Interviewer: The starting design is an antibody Fv against a bacterial bleomycin resistance protein.

The target sequence is: MDVEDLAQLLHETAEHHGSFEAIAPPHDWWDWYAAYMRARESGSPPDDASAAAGRYMAEVKHVVVSPV

The starting design is: VH: QVQLVQSGAEVKKTGSSVKVSCKASGYTFNDYWIHWVRQAPGQALEWMGHFYPYYNKTKYNDKFKGRVTLTVDRSMSTAYMELSSLRSEDTAMYYCKTGGYFNDYWGQGTMVTVSS VL: DIVMTQSPDSLAVSLGERATINCKSSQSLLDSFFKKDDLTWYQQKPGQPPKLLIYWASNRASGVPDRFSGSGSGTDFTLTISSLQAEDVAVYYCQNDYNLVLTFGQGTKVEIK

Modelled complex:
């Protein structure tokens, strides 16, 4: 992956992280970014990658989004 | 809503080529890998290759030894699989598929029959 | 390249009884980042494309009945149908996508007997 491709992926990742950030407790943003980017590079489209990142945060990092 | 619609059935002679189309809708075409998978009658599923429009990358199953060519038309949100030098053994149902960990989308299949 | 080997090749099971299908991979499918085994199970009925049943070795896809369960880790995986129904007659495939190469088992045909 060249620098331009990585920059594009980071930009996309930042855009999708906003929805998670809006409903999650304080967390390390790089954990969500890493999970999203790994899922994208493993063949997941954006919606699946966002879901995979959310599950990673909940199950591995124990960052649970607020219940209603 | 994600949908993959493939071109119709083909009947071909040995030695010719076939080009199957897969028109995608309901998602951003460039964000999804498109895989091509075939299945001969009564046989297992066999991966042929993939195209990733995001990075304009392809990967092929070496078993096909350059007989497979994968292309896309981004303006039409359509993927194409071309198989050349057809043999009777290439008689199969050909599928395009996409998706990720949690969601799985397949085209309806394109039957290609190759006869002498 | 990963090799996926299913057993048995075919299986006849009475209605309401348990069907068990095994899948063995030539190397570990564990994704150490997500802590999930990257193993997928598909159901395929005649004239239809495969349908997703299980992802990450043990997670049921949306709409899949509770009688379907996946288990195992590393290199050895199992699909279990706890009480076989008539509509479960199909061919079942295990699959992984290591390095974006889709690898399928040879399939297991399940029949009513």
């Amino acid at each position: 992956m060249d620098v331009e491709d990585l920059a594009q992926l980071l930009h996309e990742t930042a855009e999708h992280h906003g929805s998670f950030e809006a409903i999650a407790p304080p967390h390390d943003w790089w954990d969500w970014y890493a999970a999203y980017m790994r899922a994208r590079e493993s063949g997941s489209p954006p919606d699946d990658a966002s879901a995979a990142a959310g599950r990673y945060m909940a199950e591995v990092k124990h960052v649970v989004v607020s219940p209603v | 809503q994600v949908q993959l619609v493939q071109s119709g059935a083909e009947v071909k002679k040995t030695g010719s080529s076939v080009k199957v189309s897969c028109k995608a809708s309901g998602y951003t075409f460039n964000d999804y890998w498109i895989h091509w998978v075939r299945q001969a009658p009564g046989q297992a599923l066999e991966w042929m290759g993939h195209f990733y429009p995001y990075y304009n990358k392809t990967k092929y199953n070496d078993k096909f030894k350059g007989r497979v060519t994968l292309t896309v038309d981004r303006s039409m949100s359509t993927a194409y699989m071309e198989l050349s030098s057809l043999r009777s053994e290439d008689t199969a149902m050909y599928y395009c598929k996409t998706g990720g960990y949690f969601n799985d989308y397949w085209g309806q299949g394109t039957m290609v029959t190759v006869s002498s | 390249d990963i090799v996926m080997t299913q057993s048995p090749d075919s299986l006849a099971v009475s209605l309401g009884e348990r069907a068990t299908i095994n899948c063995k991979s030539s190397q570990s499918l564990l994704d150490s980042f997500f802590k999930k085994d990257d193993l997928t199970w598909y159901q395929q009925k005649p004239g239809q494309p495969p349908k997703l049943l299980i992802y990450w070795a043990s997670n049921r896809a949306s709409g899949v009945p509770d009688r379907f369960s996946g288990s195992g880790s590393g290199t050895d995986f199992t699909l279990t149908i706890s009480s076989l129904q008539a509509e479960d007659v199909a061919v079942y495939y295990c699959q992984n996508d290591y390095n974006l190469v889709l690898t399928f088992g040879q399939g297991t045909k399940v029949e009513i007997k």

How does it sit on the target?

Designer: Every structure and outcome here is computed, not measured. H: and L: mark the binder's heavy and light chains, unprefixed residues belong to the target, and numbering runs sequentially along each chain.

The heavy chain's third loop sits at the centre, where the backbone from H:Gly100 to H:Asn103 hydrogen-bonds to Asp48. H:Tyr101 rests on Ala39 and Ala52, and H:Phe102 on Asp48, Ala51 and Ala52. The first heavy loop covers the target loop around Gly43 and Pro45, while the second reaches Asp5, Glu12, Arg40 and Glu41. L:Phe33 and L:Phe34 lie against the helices around Ala35, Arg38 and Tyr56, flanked by salt bridges from L:Asp31 to Arg38 and L:Lys36 to Glu59.

Each mutant is compared with the template, meaning the best design so far.

Interviewer: Is H:W33Y with H:N103T likely to strengthen binding?

Designer: Yes, likely, and both swaps enter the template. H:Tyr33 covers Gly43 as the larger tryptophan does. H:Thr103 keeps the hydrogen bonds to Asp48 and also fits its branched side chain against that residue. Meanwhile, H:Tyr101 gains hydrogen bonds to Ser42 and Ser44, though L:Phe34 leaves Ala39. A snugger central loop may explain the gain, but neither swap can take sole credit.

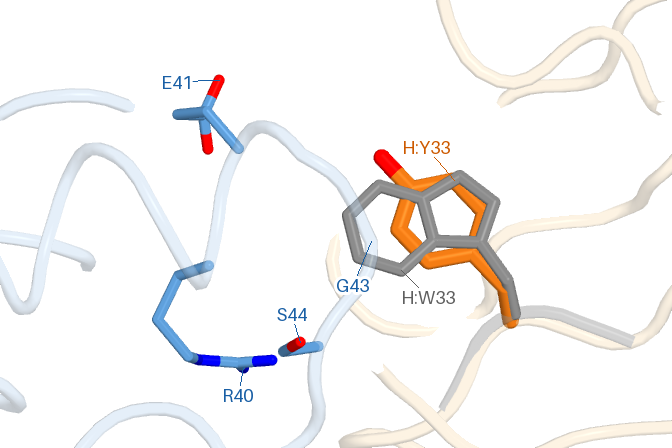
H:W33Y is shown near Arg40, Glu41, Gly43 and Ser44, with the old side chain gray, the new one orange and target residues blue. These views use one predicted model apiece and draw its polar contacts as dashes; the description keeps to bonds found in a majority of the models.

Interviewer: Does H:D31L with H:F102M reduce the binder's affinity?

Designer: Yes, predicted affinity drops sharply. In the template, H:Asp31 makes a backbone hydrogen bond with Arg40, and H:Phe102 covers Ala51 and Ala52. The mutant has no reliable placement, so its contacts are unknown. Flexible methionine may replace a flat ring poorly, but either swap could be responsible.

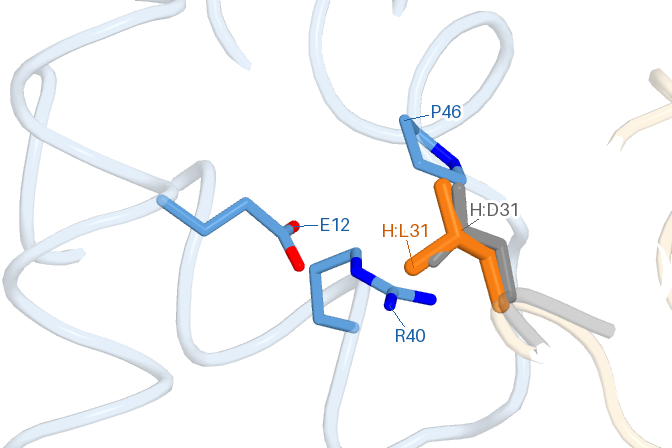
H:D31L is shown near Glu12, Arg40 and Pro46, with the mutant laid onto the template's pose.

Interviewer: What do H:Y52R and H:Y101G do to affinity?

Designer: They greatly reduce it in the prediction. H:Arg52 gains a salt bridge to Glu41 but sits near the similarly positive Arg40. H:Gly101 only grazes the target, giving up tyrosine's packing and hydrogen bonds, and H:Phe102 slips off both alanines. The new charge pairing apparently cannot offset a loosened centre.

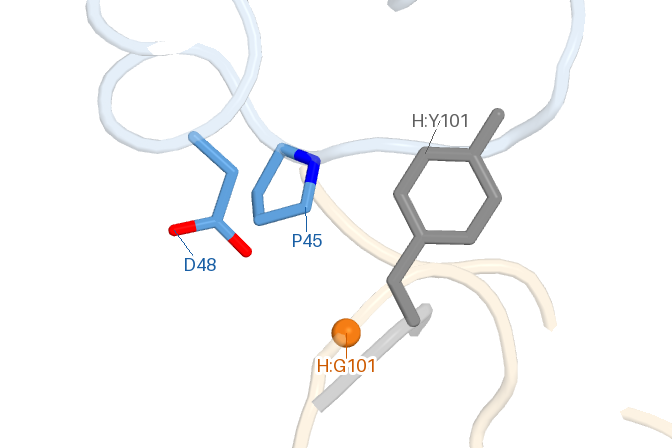
H:Y101G is shown near Pro45 and Asp48, with the template laid onto the new pose.

Interviewer: Are H:Y55F and H:Y101L likely to strengthen binding?

Designer: No, they probably weaken it. H:Phe55 still touches Met1 and Asp5 but lacks the hydroxyl that bonds to Glu41. H:Leu101 keeps only the backbone bond to Asp48, losing Ala39, Ser42, Ser44 and Ala52. Hydrophobic bulk alone seems insufficient to replace this pair of tyrosines.

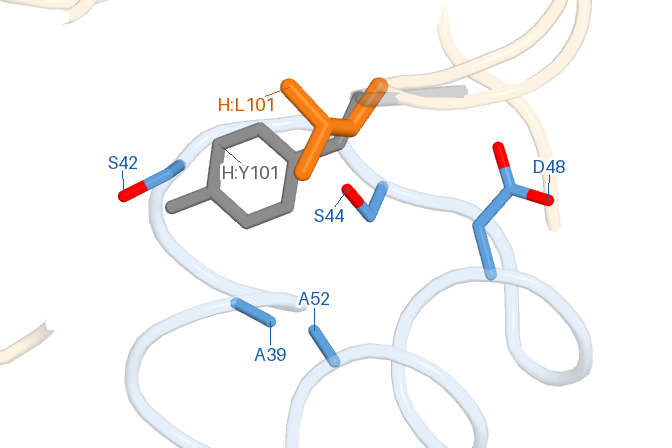
H:Y101L is shown with Ala39, Ser42, Ser44, Asp48 and Ala52.

Interviewer: Does H:F102T with L:D31N lower affinity?

Designer: Yes, the expected loss is large, and no dependable bound structure emerges. Threonine is probably too small to cover the alanines beneath H:Phe102, and neutral asparagine cannot reproduce the salt bridge from L:Asp31 to Arg38. Their effects cannot be separated here.

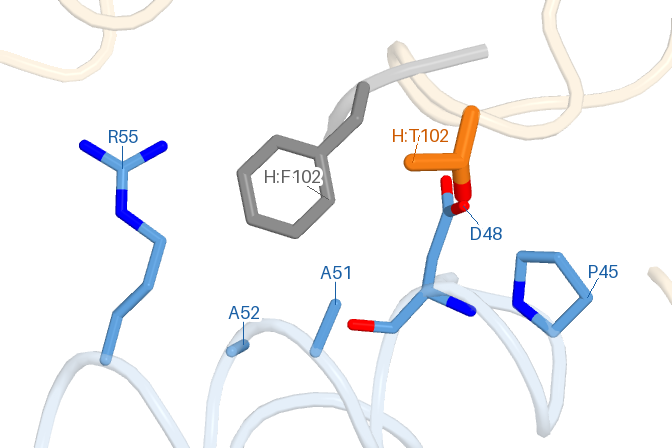
H:F102T is shown near Asp48, Ala51 and Ala52, with the mutant laid onto the template's pose.

Interviewer: How do H:Y54R and H:Y55R affect affinity?

Designer: They raise predicted affinity, and both join the template. H:Arg55 stays against Asp5 and turns the hydrogen bond with Glu41 into a salt bridge, which plausibly suits this acidic patch. H:Arg54 loses tyrosine's contacts with Gln8 and Glu12 and approaches the positive Arg40, so its own contacts do not explain the gain.

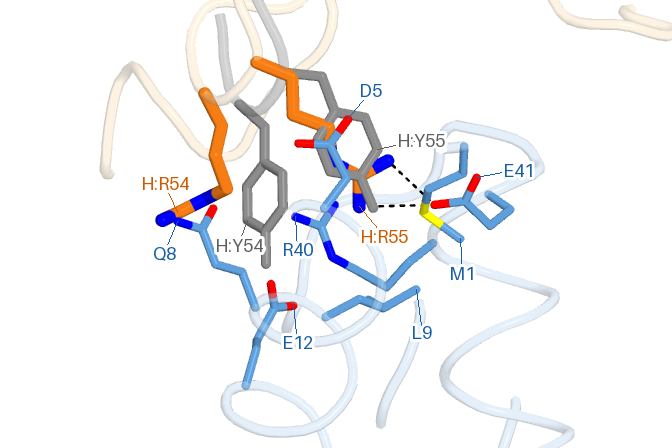
H:Y54R and H:Y55R are shown with Asp5, Gln8, Glu12, Arg40 and Glu41.

Interviewer: Is H:T103N with L:F34P likely to tighten binding?

Designer: No, it probably weakens it severely, leaving the binder's position uncertain. Asparagine at H:103 is compatible with the starting pose, so suspicion falls more on proline. It removes the ring lying against Ala35, Arg38, Ala52 and Tyr56, and may also distort the loop's backbone.

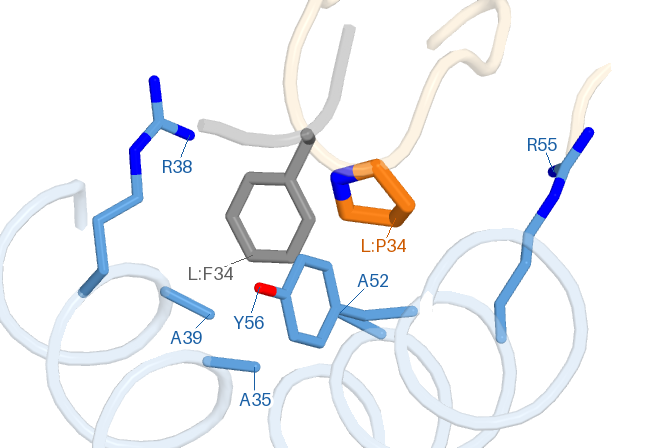
L:F34P is shown with Ala35, Arg38, Ala52 and Tyr56.

Interviewer: Do H:K57R and L:D31W reduce affinity?

Designer: Yes, by a wide computed margin. Neither lysine nor arginine at H:57 holds a steady contact. L:Trp31 leans on Arg38 and Ser42 but forfeits the salt bridge to Arg38. Elsewhere, H:Arg55 switches its salt bridge from Glu41 to Asp5, and H:Tyr101 loses Ser44 and Ala52. Bulk seems a poor substitute for negative charge beside Arg38.

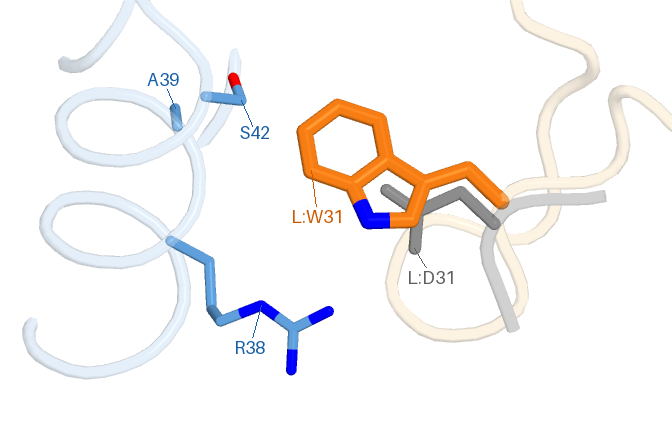
L:D31W is shown with Arg38, Ala39 and Ser42.

Interviewer: What happens to affinity with H:Y32L and H:F102K?

Designer: It is predicted to fall steeply, with no trustworthy pose to inspect. The swaps remove the rings resting on Pro45 and on the Ala51 and Ala52 patch. Lysine could in principle pair with Asp48, but burying its charge against alanines is probably costly.

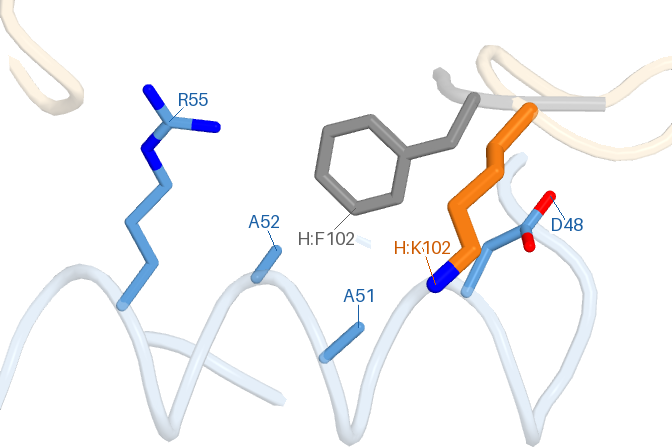
H:F102K is shown with Asp48, Ala51, Ala52 and Arg55.

Interviewer: Are H:Y32I and H:Y101S likely to improve binding?

Designer: No, they probably weaken it greatly. H:Ile32 preserves the contact with Pro45, whereas H:Ser101 retains only its backbone bond to Asp48. H:Gly100 also loses its bond to Asp48, and H:Phe102 leaves Ala52. Serine offers a hydroxyl, but presumably lacks the reach and surface of tyrosine's ring.

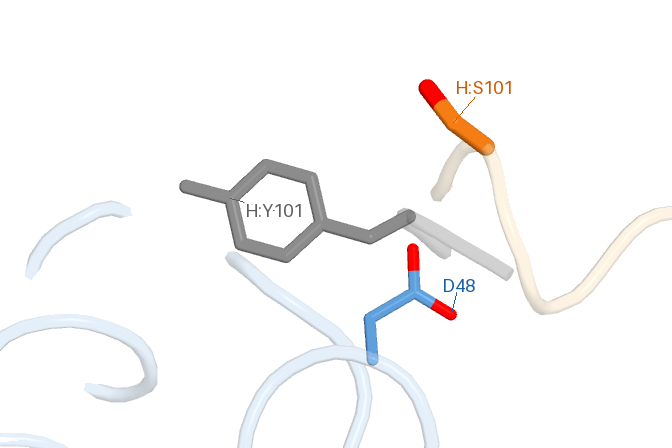
H:Y101S is shown beside Asp48, with the template laid onto the new pose.

Interviewer: Does H:G99T with L:Y55E decrease affinity?

Designer: Yes, modelled affinity is much lower. H:Thr99, like the glycine, hardly meets the target, but its neighbour H:Gly100 loses the bond to Asp48. The framework residue L:Tyr55 hydrogen-bonds to the target's Arg55, while the shorter glutamate makes no lasting contact despite its complementary charge. Lost reach and a disturbed central loop may both contribute.

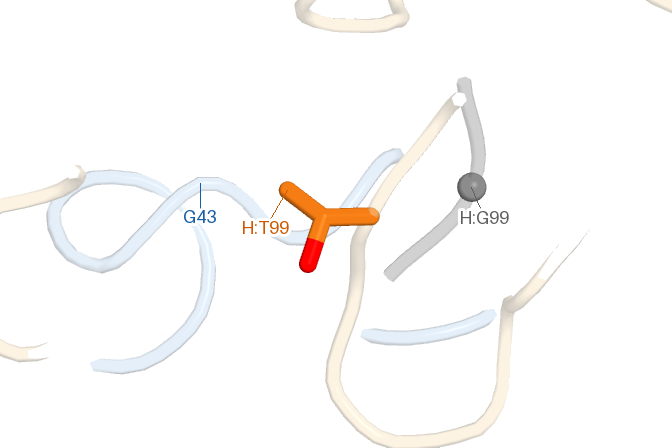
H:G99T is shown beside Gly43.

Interviewer: What do L:F34N and L:N59D do to affinity?

Designer: They are expected to reduce it. L:Asp59 turns a hydrogen bond with Arg55 into a salt bridge, but small, polar L:Asn34 merely brushes the surface that phenylalanine covers. L:Lys35 also leaves Val60, and H:Tyr101 loses its bond to Ser42. These losses seem to outweigh the added charge pair.

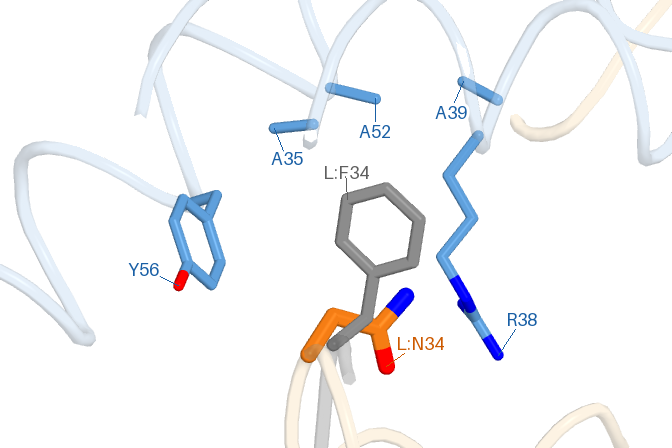
L:F34N is shown with Ala35, Arg38, Ala52 and Tyr56.

Interviewer: Is H:Y33H with H:G100R likely to strengthen binding?

Designer: No, it probably weakens it. H:His33 scarcely reaches Gly43, which tyrosine covers. H:Arg100 gains contact with Ser42 and a hydrogen bond to Ser44, but drops the backbone bond to Asp48. H:Tyr101 loses its bonds to those same serines, suggesting that arginine competes with its neighbour.

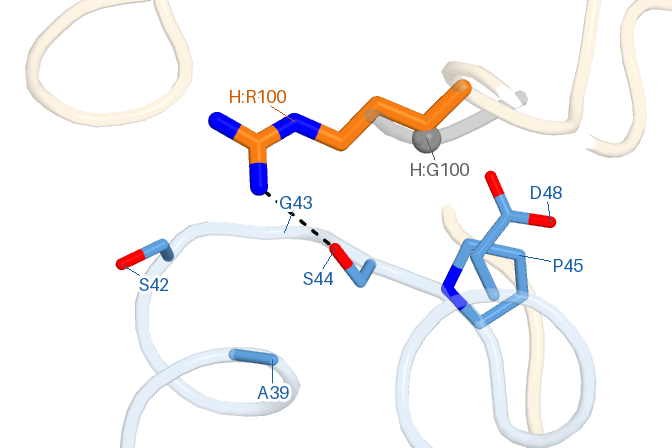
H:G100R is shown with Ser42, Gly43, Ser44 and Asp48.

Interviewer: Do H:G100L and L:K35M lower affinity?

Designer: Yes, the predicted drop is large, and the binder cannot be placed with confidence. In the template, H:Gly100 bonds to Asp48 and L:Lys35 touches Val60. Methionine could plausibly keep the latter contact, so leucine crowding the central loop is my tentative explanation.

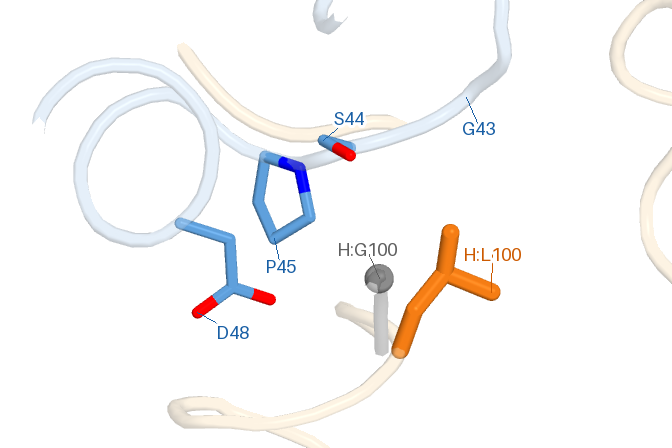
H:G100L is shown with Gly43, Ser44, Pro45 and Asp48.

Interviewer: How does affinity respond to H:D31E and H:F102D?

Designer: Computed affinity falls sharply, and the pose is unresolved. Glutamate lengthens an acidic side chain already close to Glu12, while aspartate replaces the ring against Asp48 with another negative charge. Repulsion and lost packing are both plausible causes.

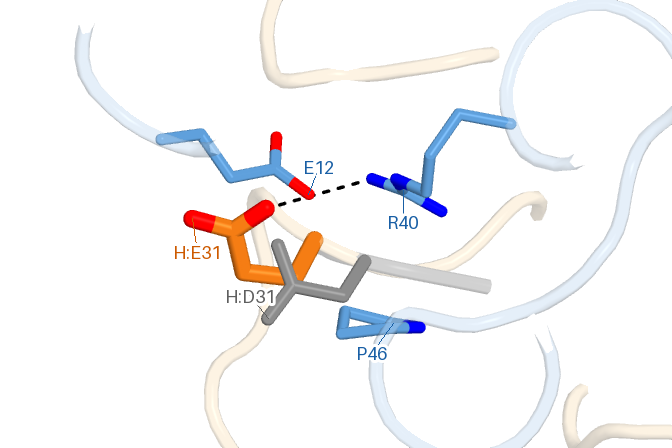
H:D31E is shown with Glu12, Arg40 and Pro46.

Interviewer: Are H:R55Y and H:F102T likely to tighten binding?

Designer: No, they probably make it far weaker, with no convincing bound arrangement. Restoring H:Tyr55 gives up the salt bridge to Glu41, but earlier templates accommodate that tyrosine. Removing the H:Phe102 ring from its alanines is the likelier cause, since the other mutants lacking it also lose their pose.

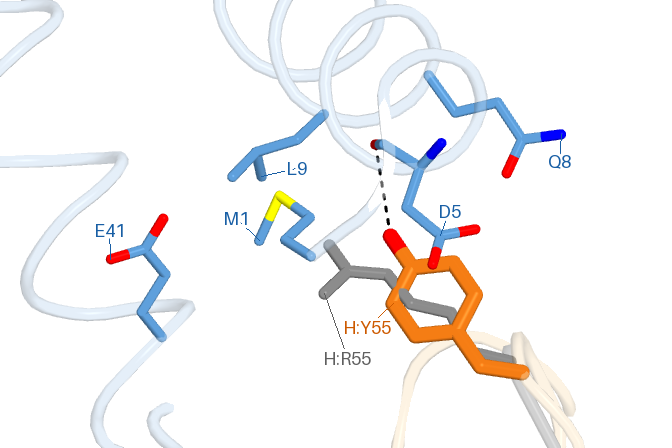
H:R55Y is shown with Met1, Asp5 and Glu41.

Interviewer: Does H:Y101H with L:F34V reduce affinity?

Designer: Yes, heavily, according to the prediction, and the structure is too uncertain to read contacts from. H:Tyr101 and L:Phe34 both touch Ala52 in the template. A smaller, more polar ring and a short branched side chain may leave that shared surface poorly covered.

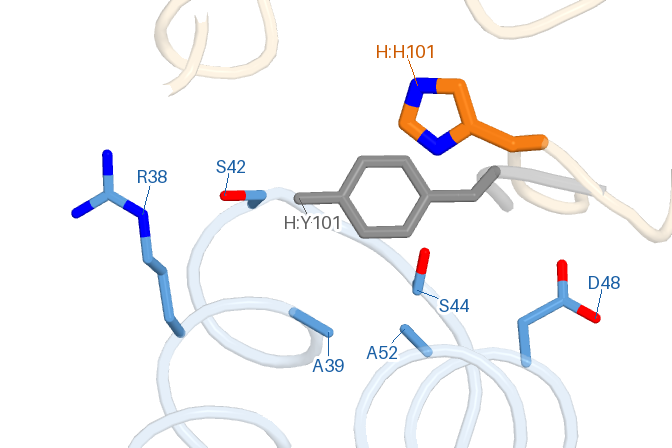
H:Y101H is shown near Ala39, Ser42, Asp48 and Ala52, with the mutant laid onto the template's pose.

Interviewer: What do H:Y32Q and H:R54K do to affinity?

Designer: They leave predicted affinity about the same, so the template stays. H:Gln32 rests on Pro45 as tyrosine does, suggesting that this contact needs no ring. H:Lys54 adds a salt bridge to Glu12 but, like arginine, remains near Arg40. The added bridge brings no clear net benefit in this pair.

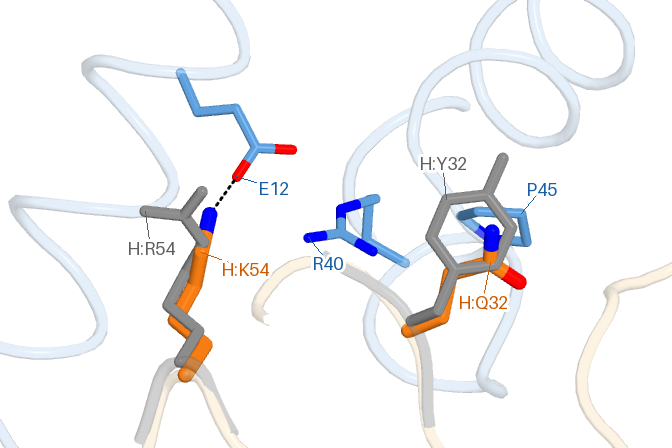
H:R54K and H:Y32Q are shown with Glu12, Arg40 and Pro45.

Interviewer: Which design comes out best overall?

Designer: The template carrying H:W33Y, H:Y54R, H:Y55R and H:N103T, with the light chain unchanged. It is predicted to bind far better than the start, and its interface is modelled with confidence.

Its sequence is: VH: QVQLVQSGAEVKKTGSSVKVSCKASGYTFNDYYIHWVRQAPGQALEWMGHFYPRRNKTKYNDKFKGRVTLTVDRSMSTAYMELSSLRSEDTAMYYCKTGGYFTDYWGQGTMVTVSS VL: DIVMTQSPDSLAVSLGERATINCKSSQSLLDSFFKKDDLTWYQQKPGQPPKLLIYWASNRASGVPDRFSGSGSGTDFTLTISSLQAEDVAVYYCQNDYNLVLTFGQGTKVEIK

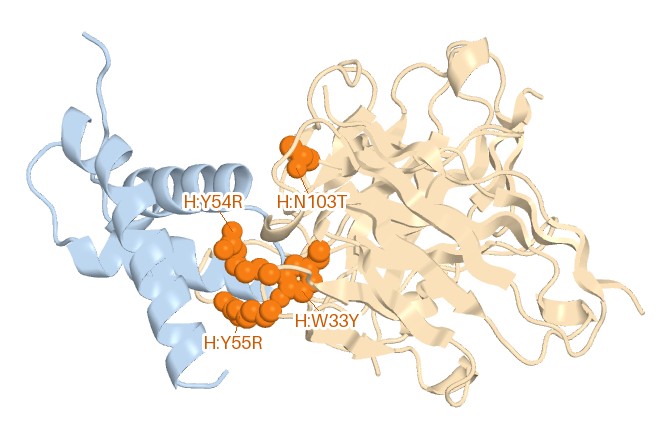
The whole final complex is shown with the target pale blue, the binder pale orange and side chains that differ from the start as orange spheres.

Interviewer: What does this target want from a binder?

Designer: Because the swaps come in pairs, preferences at single positions are inferences. The predictions favor a central loop whose backbone holds Asp48, with glycines at H:99 and H:100 and threonine at H:103. They favor aromatic rings over the alanine-rich helical surface, especially H:Phe102, L:Phe34 and H:Tyr101, which also bonds to Ser42 and Ser44.

Around that core, they favor tyrosine at H:33 over Gly43, tyrosine at L:55 reaching Arg55, and complementary charges, with L:Asp31 facing Arg38 and H:Arg55 facing Glu41. There seems to be more freedom at H:32 and H:54, where glutamine and lysine together are tolerated.

They argue against shrinking or charging the core rings, adding side chains at the central glycines, or putting proline at L:34. Above all, they favor keeping the core packing and the hydrogen bonds to Asp48 over gaining a salt bridge at the edge.